# Fitting a helical minibinder to an SHS2 domain

A surface that mixes hydrocarbon with charge poses a chemical problem: covering nonpolar groups is favorable, but taking water away from polar ones carries a cost. The target here, an SHS2 domain-containing protein from Chloroflexota, offers such a surface across its β-strands and neighboring loops. All structures and outcomes below are computed, and none is measured.

Target sequence: MSKRSTLTSIDVGTTKICTTTADVSDGGDVRVTGVGVTPSRGLHKGLVVNINEAKEAIRESVRKAEQASDFKVESAYVGVTGSPKPTEISLVSW

Starting binder sequence: MAAYKKMLRKMSIEEVEQELMKVPQAKIKVILRGRREGFTRAIMADYVLVNQMEEAVLDVLEEKEAAAAAQ

Predicted starting complex, target first:
């Protein structure tokens, strides 16, 4: 394997949270290494209504992607469906 | 997005799973472009679309898996 960086996205939809991990080569080639999907909880129309449920649902989707990729996720681009641009967030304290 | 979902429902579980392999890759590529160039209006439109496609694929896959599990 050549030099690679890892990119993770967490995309919070109305029904599902999807965490995607991928290896990105210097040339821009992308290989998806893991996908974790959980039901959305703690959110209503993109608004947080139960922070603890939302955090647990996100954490669960992250754990599934970590298991599939054998990679510990420490940061991710987080987006909410129908909302503005994704924002990179550190997950170390989660 | 209705037309895309209708197409997916006509596919087998295996074919829908193949779509799920393609769509997350496309999503990561859009994020990479946005990181490099900024999340312009055009790139945001691509990001919204690919997320809608991904959710559609996951919804249809869940439907098909639920039907298979009822056996």
């Amino acid at each position: 394997m050549s030099k690679r960086s890892t990119l993770t996205s967490i995309d919070v939809g109305t029904t599902k949270i999807c965490t995607t991990t991928a290896d990105v080569s210097d040339g821009g080639d992308v290989r998806v290494t893991g996908v974790g999907v959980t039901p959305s909880r703690g959110l209503h129309k993109g608004l947080v209504v139960n922070i603890n449920e939302a955090k647990e649902a996100i954490r669960e989707s992250v754990r599934k992607a970590e298991q599939a990729s054998d990679f510990k996720v420490e940061s991710a681009y987080v987006g909410v469906t129908g909302s503005p641009k994704p924002t990179e967030i550190s997950l170390v304290s989660w | 997005m209705a037309a895309y979902k209708k197409m997916l429902r006509k596919m087998s579980i295996e074919e829908v799973e193949q779509e799920l392999m393609k769509v997350p890759q496309a999503k990561i590529k859009v994020i990479l472009r946005g990181r490099r160039e900024g999340f312009t209006r055009a790139i945001m439109a691509d990001y919204v679309l690919v997320n809608q496609m991904e959710e559609a694929v996951l919804d249809v896959l869940e439907e098909k898996e639920a039907a298979a599990a009822a056996q």

The 71-residue binder meets the target through helix 2, helix 3 and the loop between them. Each variant is made from, and compared with, the best design so far, called the baseline.

## 1. E62Q

Glu62, in binder helix 3, forms a salt bridge with target Lys16. The variant is predicted to bind about as well as the baseline and is not kept. Gln62 hydrogen-bonds to the same lysine, so a neutral polar partner seems sufficient.

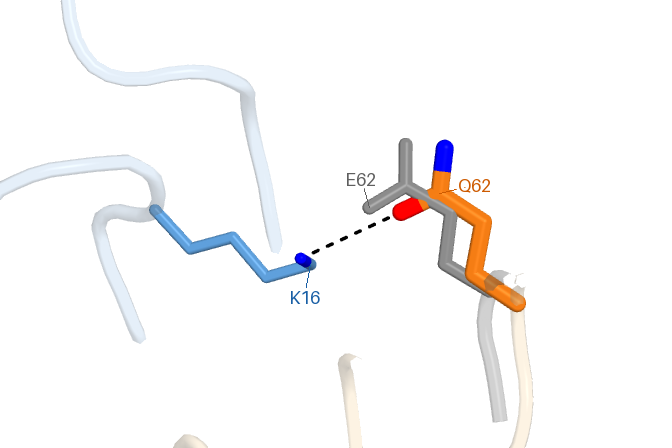
E62Q beside target Lys16, with the old side chain gray, the new one orange and target residues blue. Throughout, dashed lines are the polar contacts of just the one model drawn; a bond that most other predictions lack is treated as absent in the text.

## 2. L32I

Leu32, in binder helix 2, rests against target Leu7 and Val24. Predicted binding is essentially unchanged, and leucine stays. Ile32 keeps Val24 but loses Leu7, suggesting some latitude in hydrophobic shape here.

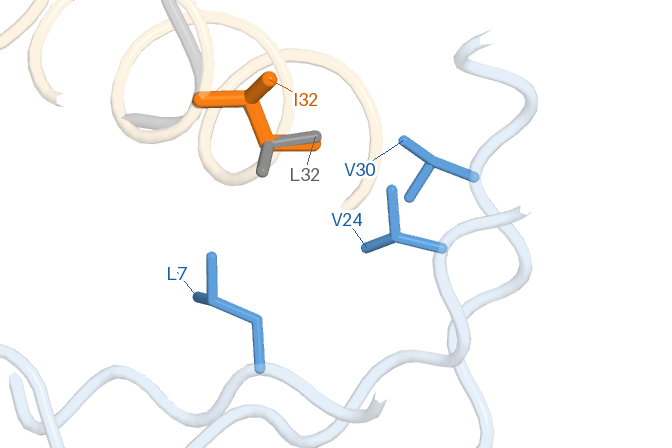
L32I with target Leu7, Val24 and Val30.

## 3. K27N

Binder Lys27, in helix 2, hydrogen-bonds to target Ser9 and Thr20 and pairs with Asp11. The variant is expected to be neither stronger nor weaker and is set aside. Asn27 retains only the Ser9 bond, and binder Tyr47 loses its hydrogen bond to Asp11. The salt bridge may barely repay the cost of desolvating its charges.

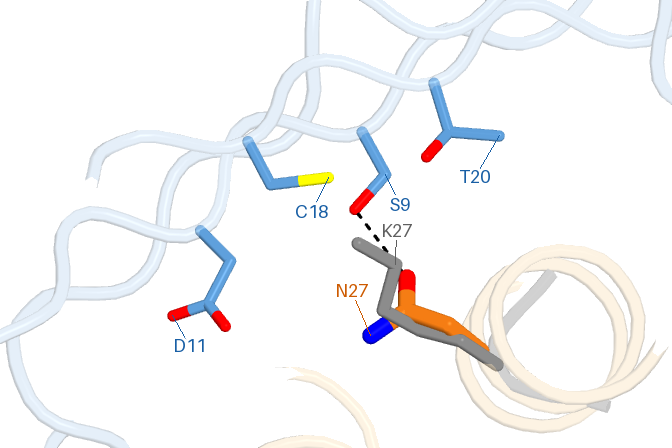
K27N with target Ser9, Asp11, Cys18 and Thr20.

## 4. I31V + N51D

Binder Ile31, in helix 2, touches target Leu7 and Tyr77, while Asn51, in helix 3, lies against Asp11. This variant is predicted to bind far worse and is dropped. The model cannot place it reliably on the target. Lost hydrophobic bulk and repulsion from Asp11 are both plausible, inseparable causes.

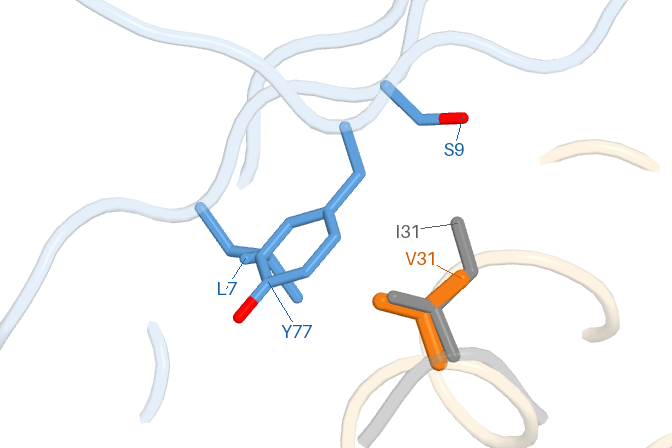
I31V with target Leu7, Ser9 and Tyr77.

## 5. I28V

Binder Ile28, in helix 2, nestles among target Leu7, Thr20, Ala22 and Val30. Predicted binding holds steady, so the baseline stands. Valine gives up Thr20 but keeps the purely nonpolar neighbors, which probably matter more.

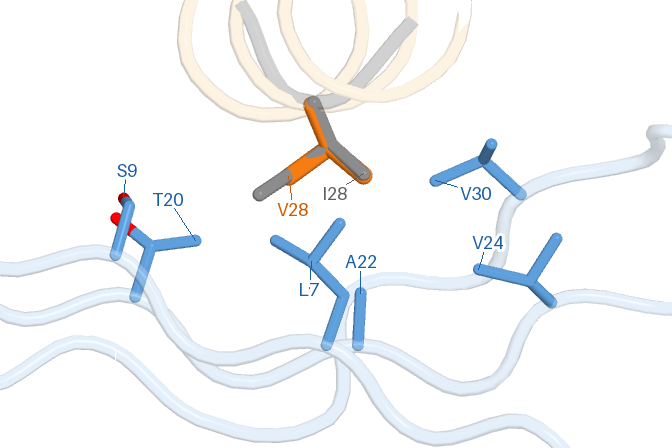
I28V with target Leu7, Thr20, Ala22 and Val30.

## 6. P24Y

Pro24, in binder helix 2, contacts target Val35. The variant is about as likely to bind, by the model, and is not adopted. Tyr24 also reaches Cys18, but the added contact brings no evident benefit.

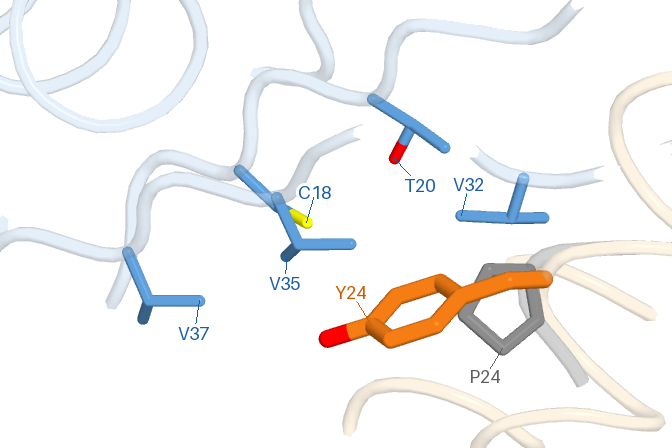
P24Y with target Cys18, Thr20 and Val35.

## 7. K27Q + M44Q

Binder Lys27 engages target Ser9, Thr20 and Asp11, and Met44, in helix 3, covers the target loop at Pro84, Lys85 and Pro86. The pair is predicted to bind better and becomes the baseline.

Gln27 keeps the Ser9 hydrogen bond, and Gln44 touches only Pro84. Binder Tyr47 loses its bond to Asp11 and gains contact with Lys85, while Pro24 reaches Thr20. The small rearrangement may improve the fit, but neither mutation can be credited alone. Removing the lysine's charge is not enough in variant 3.

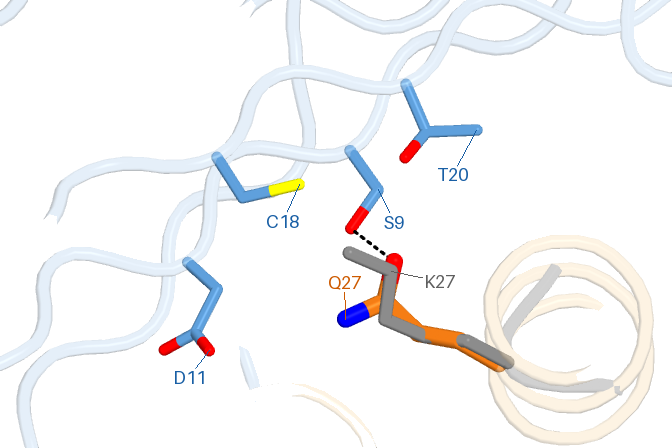
K27Q with target Ser9, Asp11, Cys18 and Thr20.

## 8. I31F + L32I

Both binder residues touch target Leu7, with Ile31 also meeting Tyr77 and Leu32 meeting Val24. The result is a far poorer predicted binder and is discarded.

Phe31 trades Leu7 for Pro86, Ile32 keeps its partners, and binder Ile28 loses Thr20 and Ala22. The ring may wedge helix 2 away from the strands. Since L32I alone is neutral in the starting design, I31F is the likelier cause.

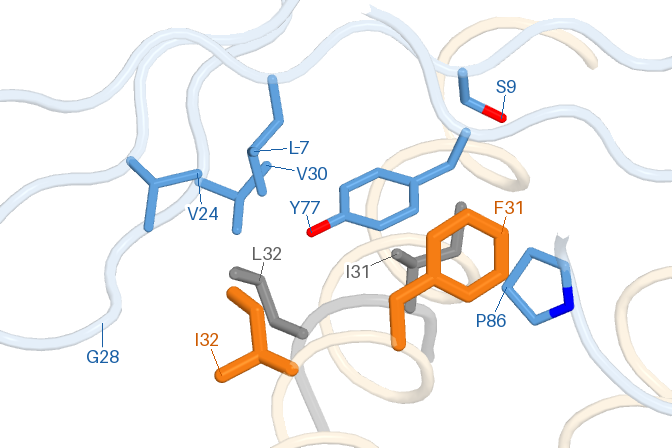
I31F + L32I with target Leu7, Val24, Tyr77 and Pro86.

## 9. Y47Q + D59H

In binder helix 3, Tyr47 lies along the target loop from Ser83 to Pro86, and Asp59 pairs with Lys16. The variant is much less likely to bind, by the model, and is rejected. No dependable arrangement of the complex emerges. Losing a broad aromatic face against the prolines could explain this, although the altered partner for Lys16 may contribute.

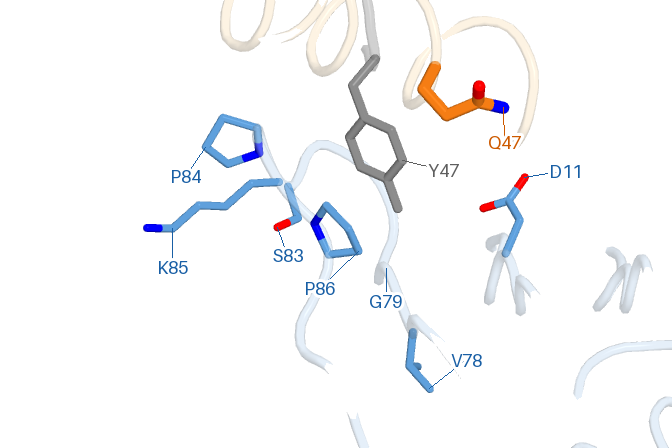
Y47Q, laid onto the earlier design's pose, with target Ser83, Pro84, Lys85 and Pro86.

## 10. Q25F + E54D

Binder Gln25, in helix 2, touches target Val30 and hydrogen-bonds to its backbone. Glu54, in helix 3, contacts Cys18 near the like-charged Asp11. The variant is expected to be a much weaker binder and is not kept. Its position on the target is uncertain, but phenylalanine cannot make the side-chain hydrogen bond, and aspartate has less reach.

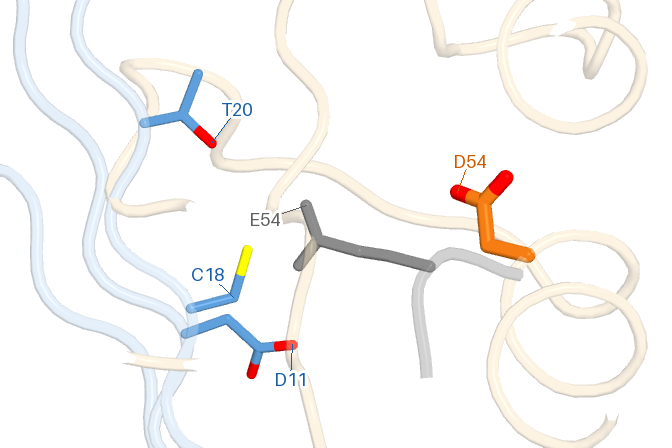
E54D, laid onto the earlier design's pose, with target Asp11, Cys18 and Thr20.

## 11. E54D

Here binder Glu54, beside target Cys18 and Asp11, changes alone. The variant is predicted to bind more weakly, so glutamate stays. Asp54 loses Cys18 yet remains near Asp11, apparently keeping the repulsion without the packing. The milder decline suggests that Q25F adds to the damage in variant 10.

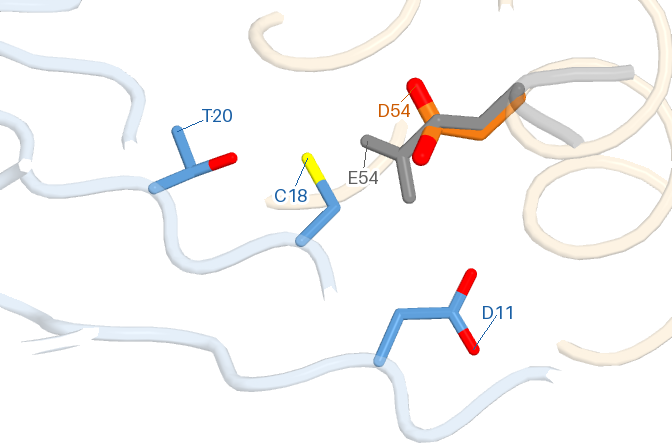
E54D with target Asp11, Cys18 and Thr20.

## 12. E55N + L58D

In binder helix 3, Glu55 sits near target Asp11, and Leu58 lies across Lys16, Cys18 and Val37. This combination is predicted to bind worse and is dropped.

Asn55 finds no lasting partner. Asp58 forms a salt bridge with Lys16 but gives up the hydrophobic contacts, and binder Glu54 loses Cys18. The ion pair probably cannot replace that packing, though E55N may share responsibility.

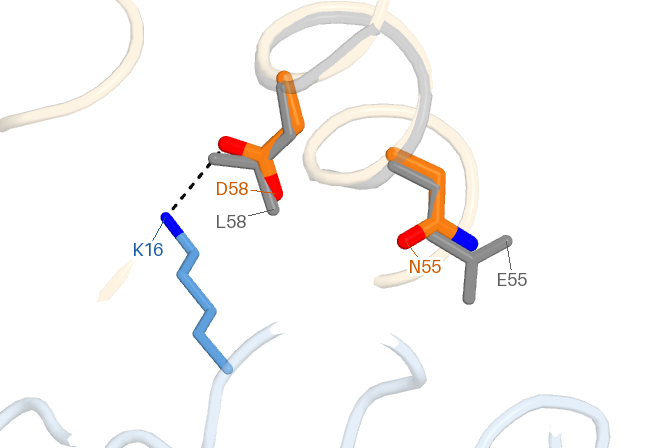
L58D + E55N near target Lys16, with the old binder laid onto the new pose.

## 13. F39M + E54K

Phe39, in the binder's loop, rests on target Lys85 and Pro86, while Glu54 adjoins Cys18 and Asp11. The variant is a poorer predicted binder, and the baseline remains.

Lys54 keeps Cys18, pairs with Asp11 and hydrogen-bonds to Thr20. However, Met39 loses Pro86, and binder Ile28 loses Thr20. Either the missing ring or the cost of burying a lysine could outweigh the new charge pairing.

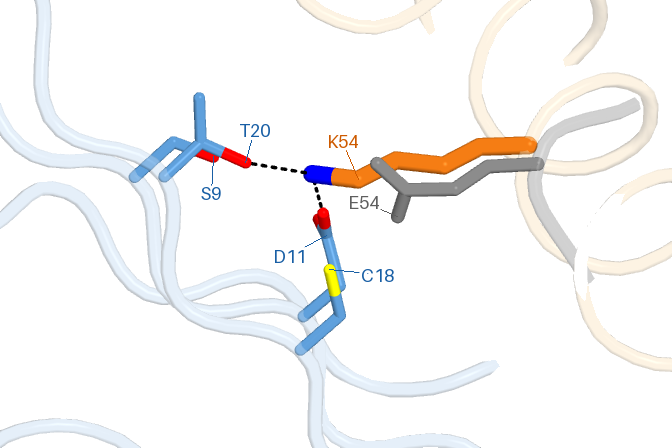
E54K with target Ser9, Asp11, Cys18 and Thr20.

## 14. K22R + Q25R

In binder helix 2, Lys22 has no persistent target contact, while Gln25 touches target Val30 and bonds to its backbone. The variant is predicted to bind more tightly, and both mutations are carried forward.

Arg25 preserves those interactions, reaches Val32 and forms a salt bridge with target Asp29. Its long hydrocarbon stem and charged tip suit this mixed surface. Arg22 still has no steady partner, making Q25R the likelier contributor, although it is not tested alone.

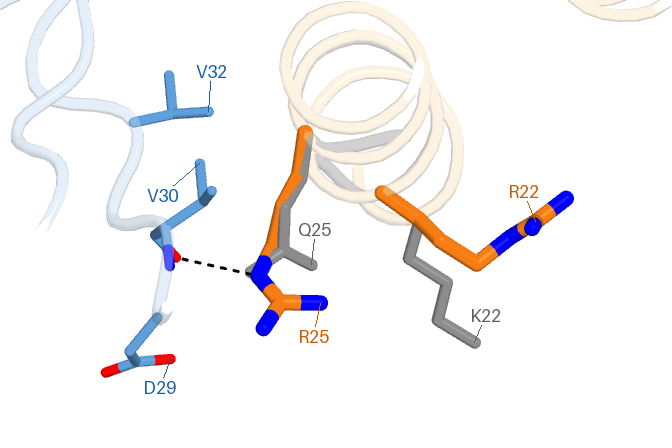
Q25R + K22R with target Asp29, Val30 and Val32.

## 15. P24L

Binder Pro24 now touches target Thr20 and Val35. The variant is expected to be a stronger binder and becomes the baseline.

Leu24 has the same partners, while binder Met21 takes over contact with Val32 from Arg25, which also loses its backbone hydrogen bond. Leucine may fill the space better and favor the helix. Tyrosine brings no gain in the starting design, so simply removing proline seems insufficient.

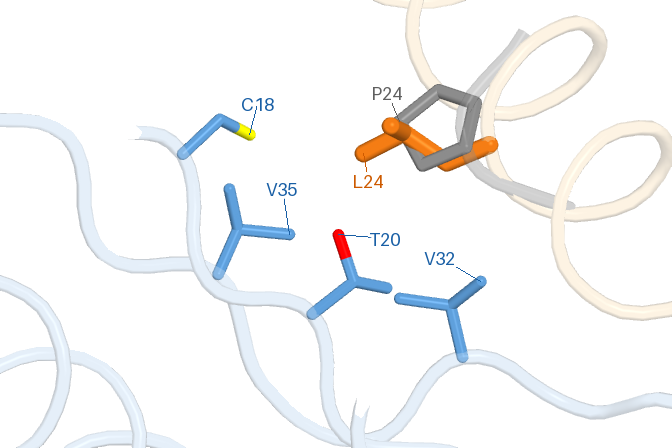
P24L with target Thr20, Val32 and Val35.

## 16. I28V + D59L

Binder Ile28 sits among target Leu7, Thr20, Ala22 and Val30, and Asp59 pairs with Lys16. Predicted binding is about the same, and neither mutation is kept. Val28 again loses only Thr20, while Leu59 makes no stable contact. The salt bridge thus looks dispensable, which points toward Y47Q as the main problem in variant 9.

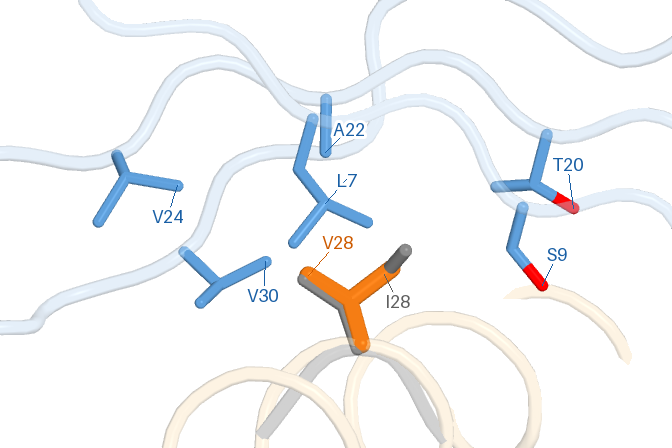
I28V with target Leu7, Thr20, Ala22 and Val30.

## 17. I28E + F39N

Binder Ile28 occupies the largely nonpolar patch around target Leu7, Ala22 and Val30, and Phe39 covers Lys85 and Pro86. The variant is predicted to bind worse and is rejected.

Glu28 loses Val30 and hydrogen-bonds to Ser9, which binder Gln27 releases. Asn39 loses Pro86. A carboxylate among hydrophobic groups and the loss of the ring could each be costly.

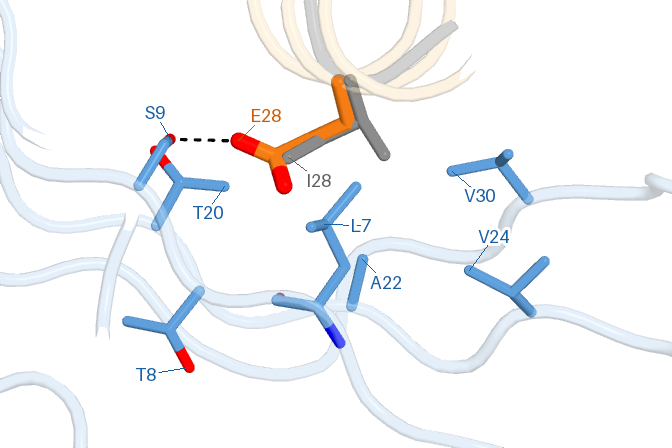
I28E with target Leu7, Ser9, Thr20, Ala22 and Val30.

## The resulting design

Variant 15 is the overall best, carrying K22R + P24L + Q25R + K27Q + M44Q. It is predicted to bind far better than the starting design, and the model is confident of its interface.

Final binder sequence: MAAYKKMLRKMSIEEVEQELMRVLRAQIKVILRGRREGFTRAIQADYVLVNQMEEAVLDVLEEKEAAAAAQ

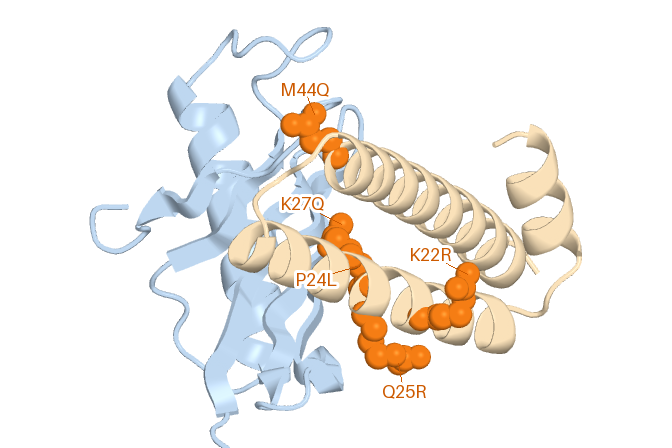
The final complex, with the target pale blue, the binder pale orange and side chains that differ from the start as orange spheres.

## What this target wants

The predictions favor aliphatic side chains against the target's strands: binder Leu24 at Thr20 and Val35, Ile28, Ile31 and Leu32 around Leu7, and Leu58 at Cys18 and Val37. Position 28 tolerates valine and position 32 isoleucine, whereas position 31 appears sensitive to size. Aromatic rings at binder positions 39 and 47 seem to suit the target loop around Pro86, although that evidence comes from paired mutations.

Among polar binder residues, the predictions favor Arg25 beside target Val30, Gln27 bonded to Ser9 together with Gln44 at Pro84, and glutamate over aspartate at position 54. Either salt bridge to target Lys16 appears expendable on its own. The changes to avoid, by the model, are carboxylates at hydrophobic positions, rings at binder positions 25 and 31, and new ion pairs gained at the expense of packing.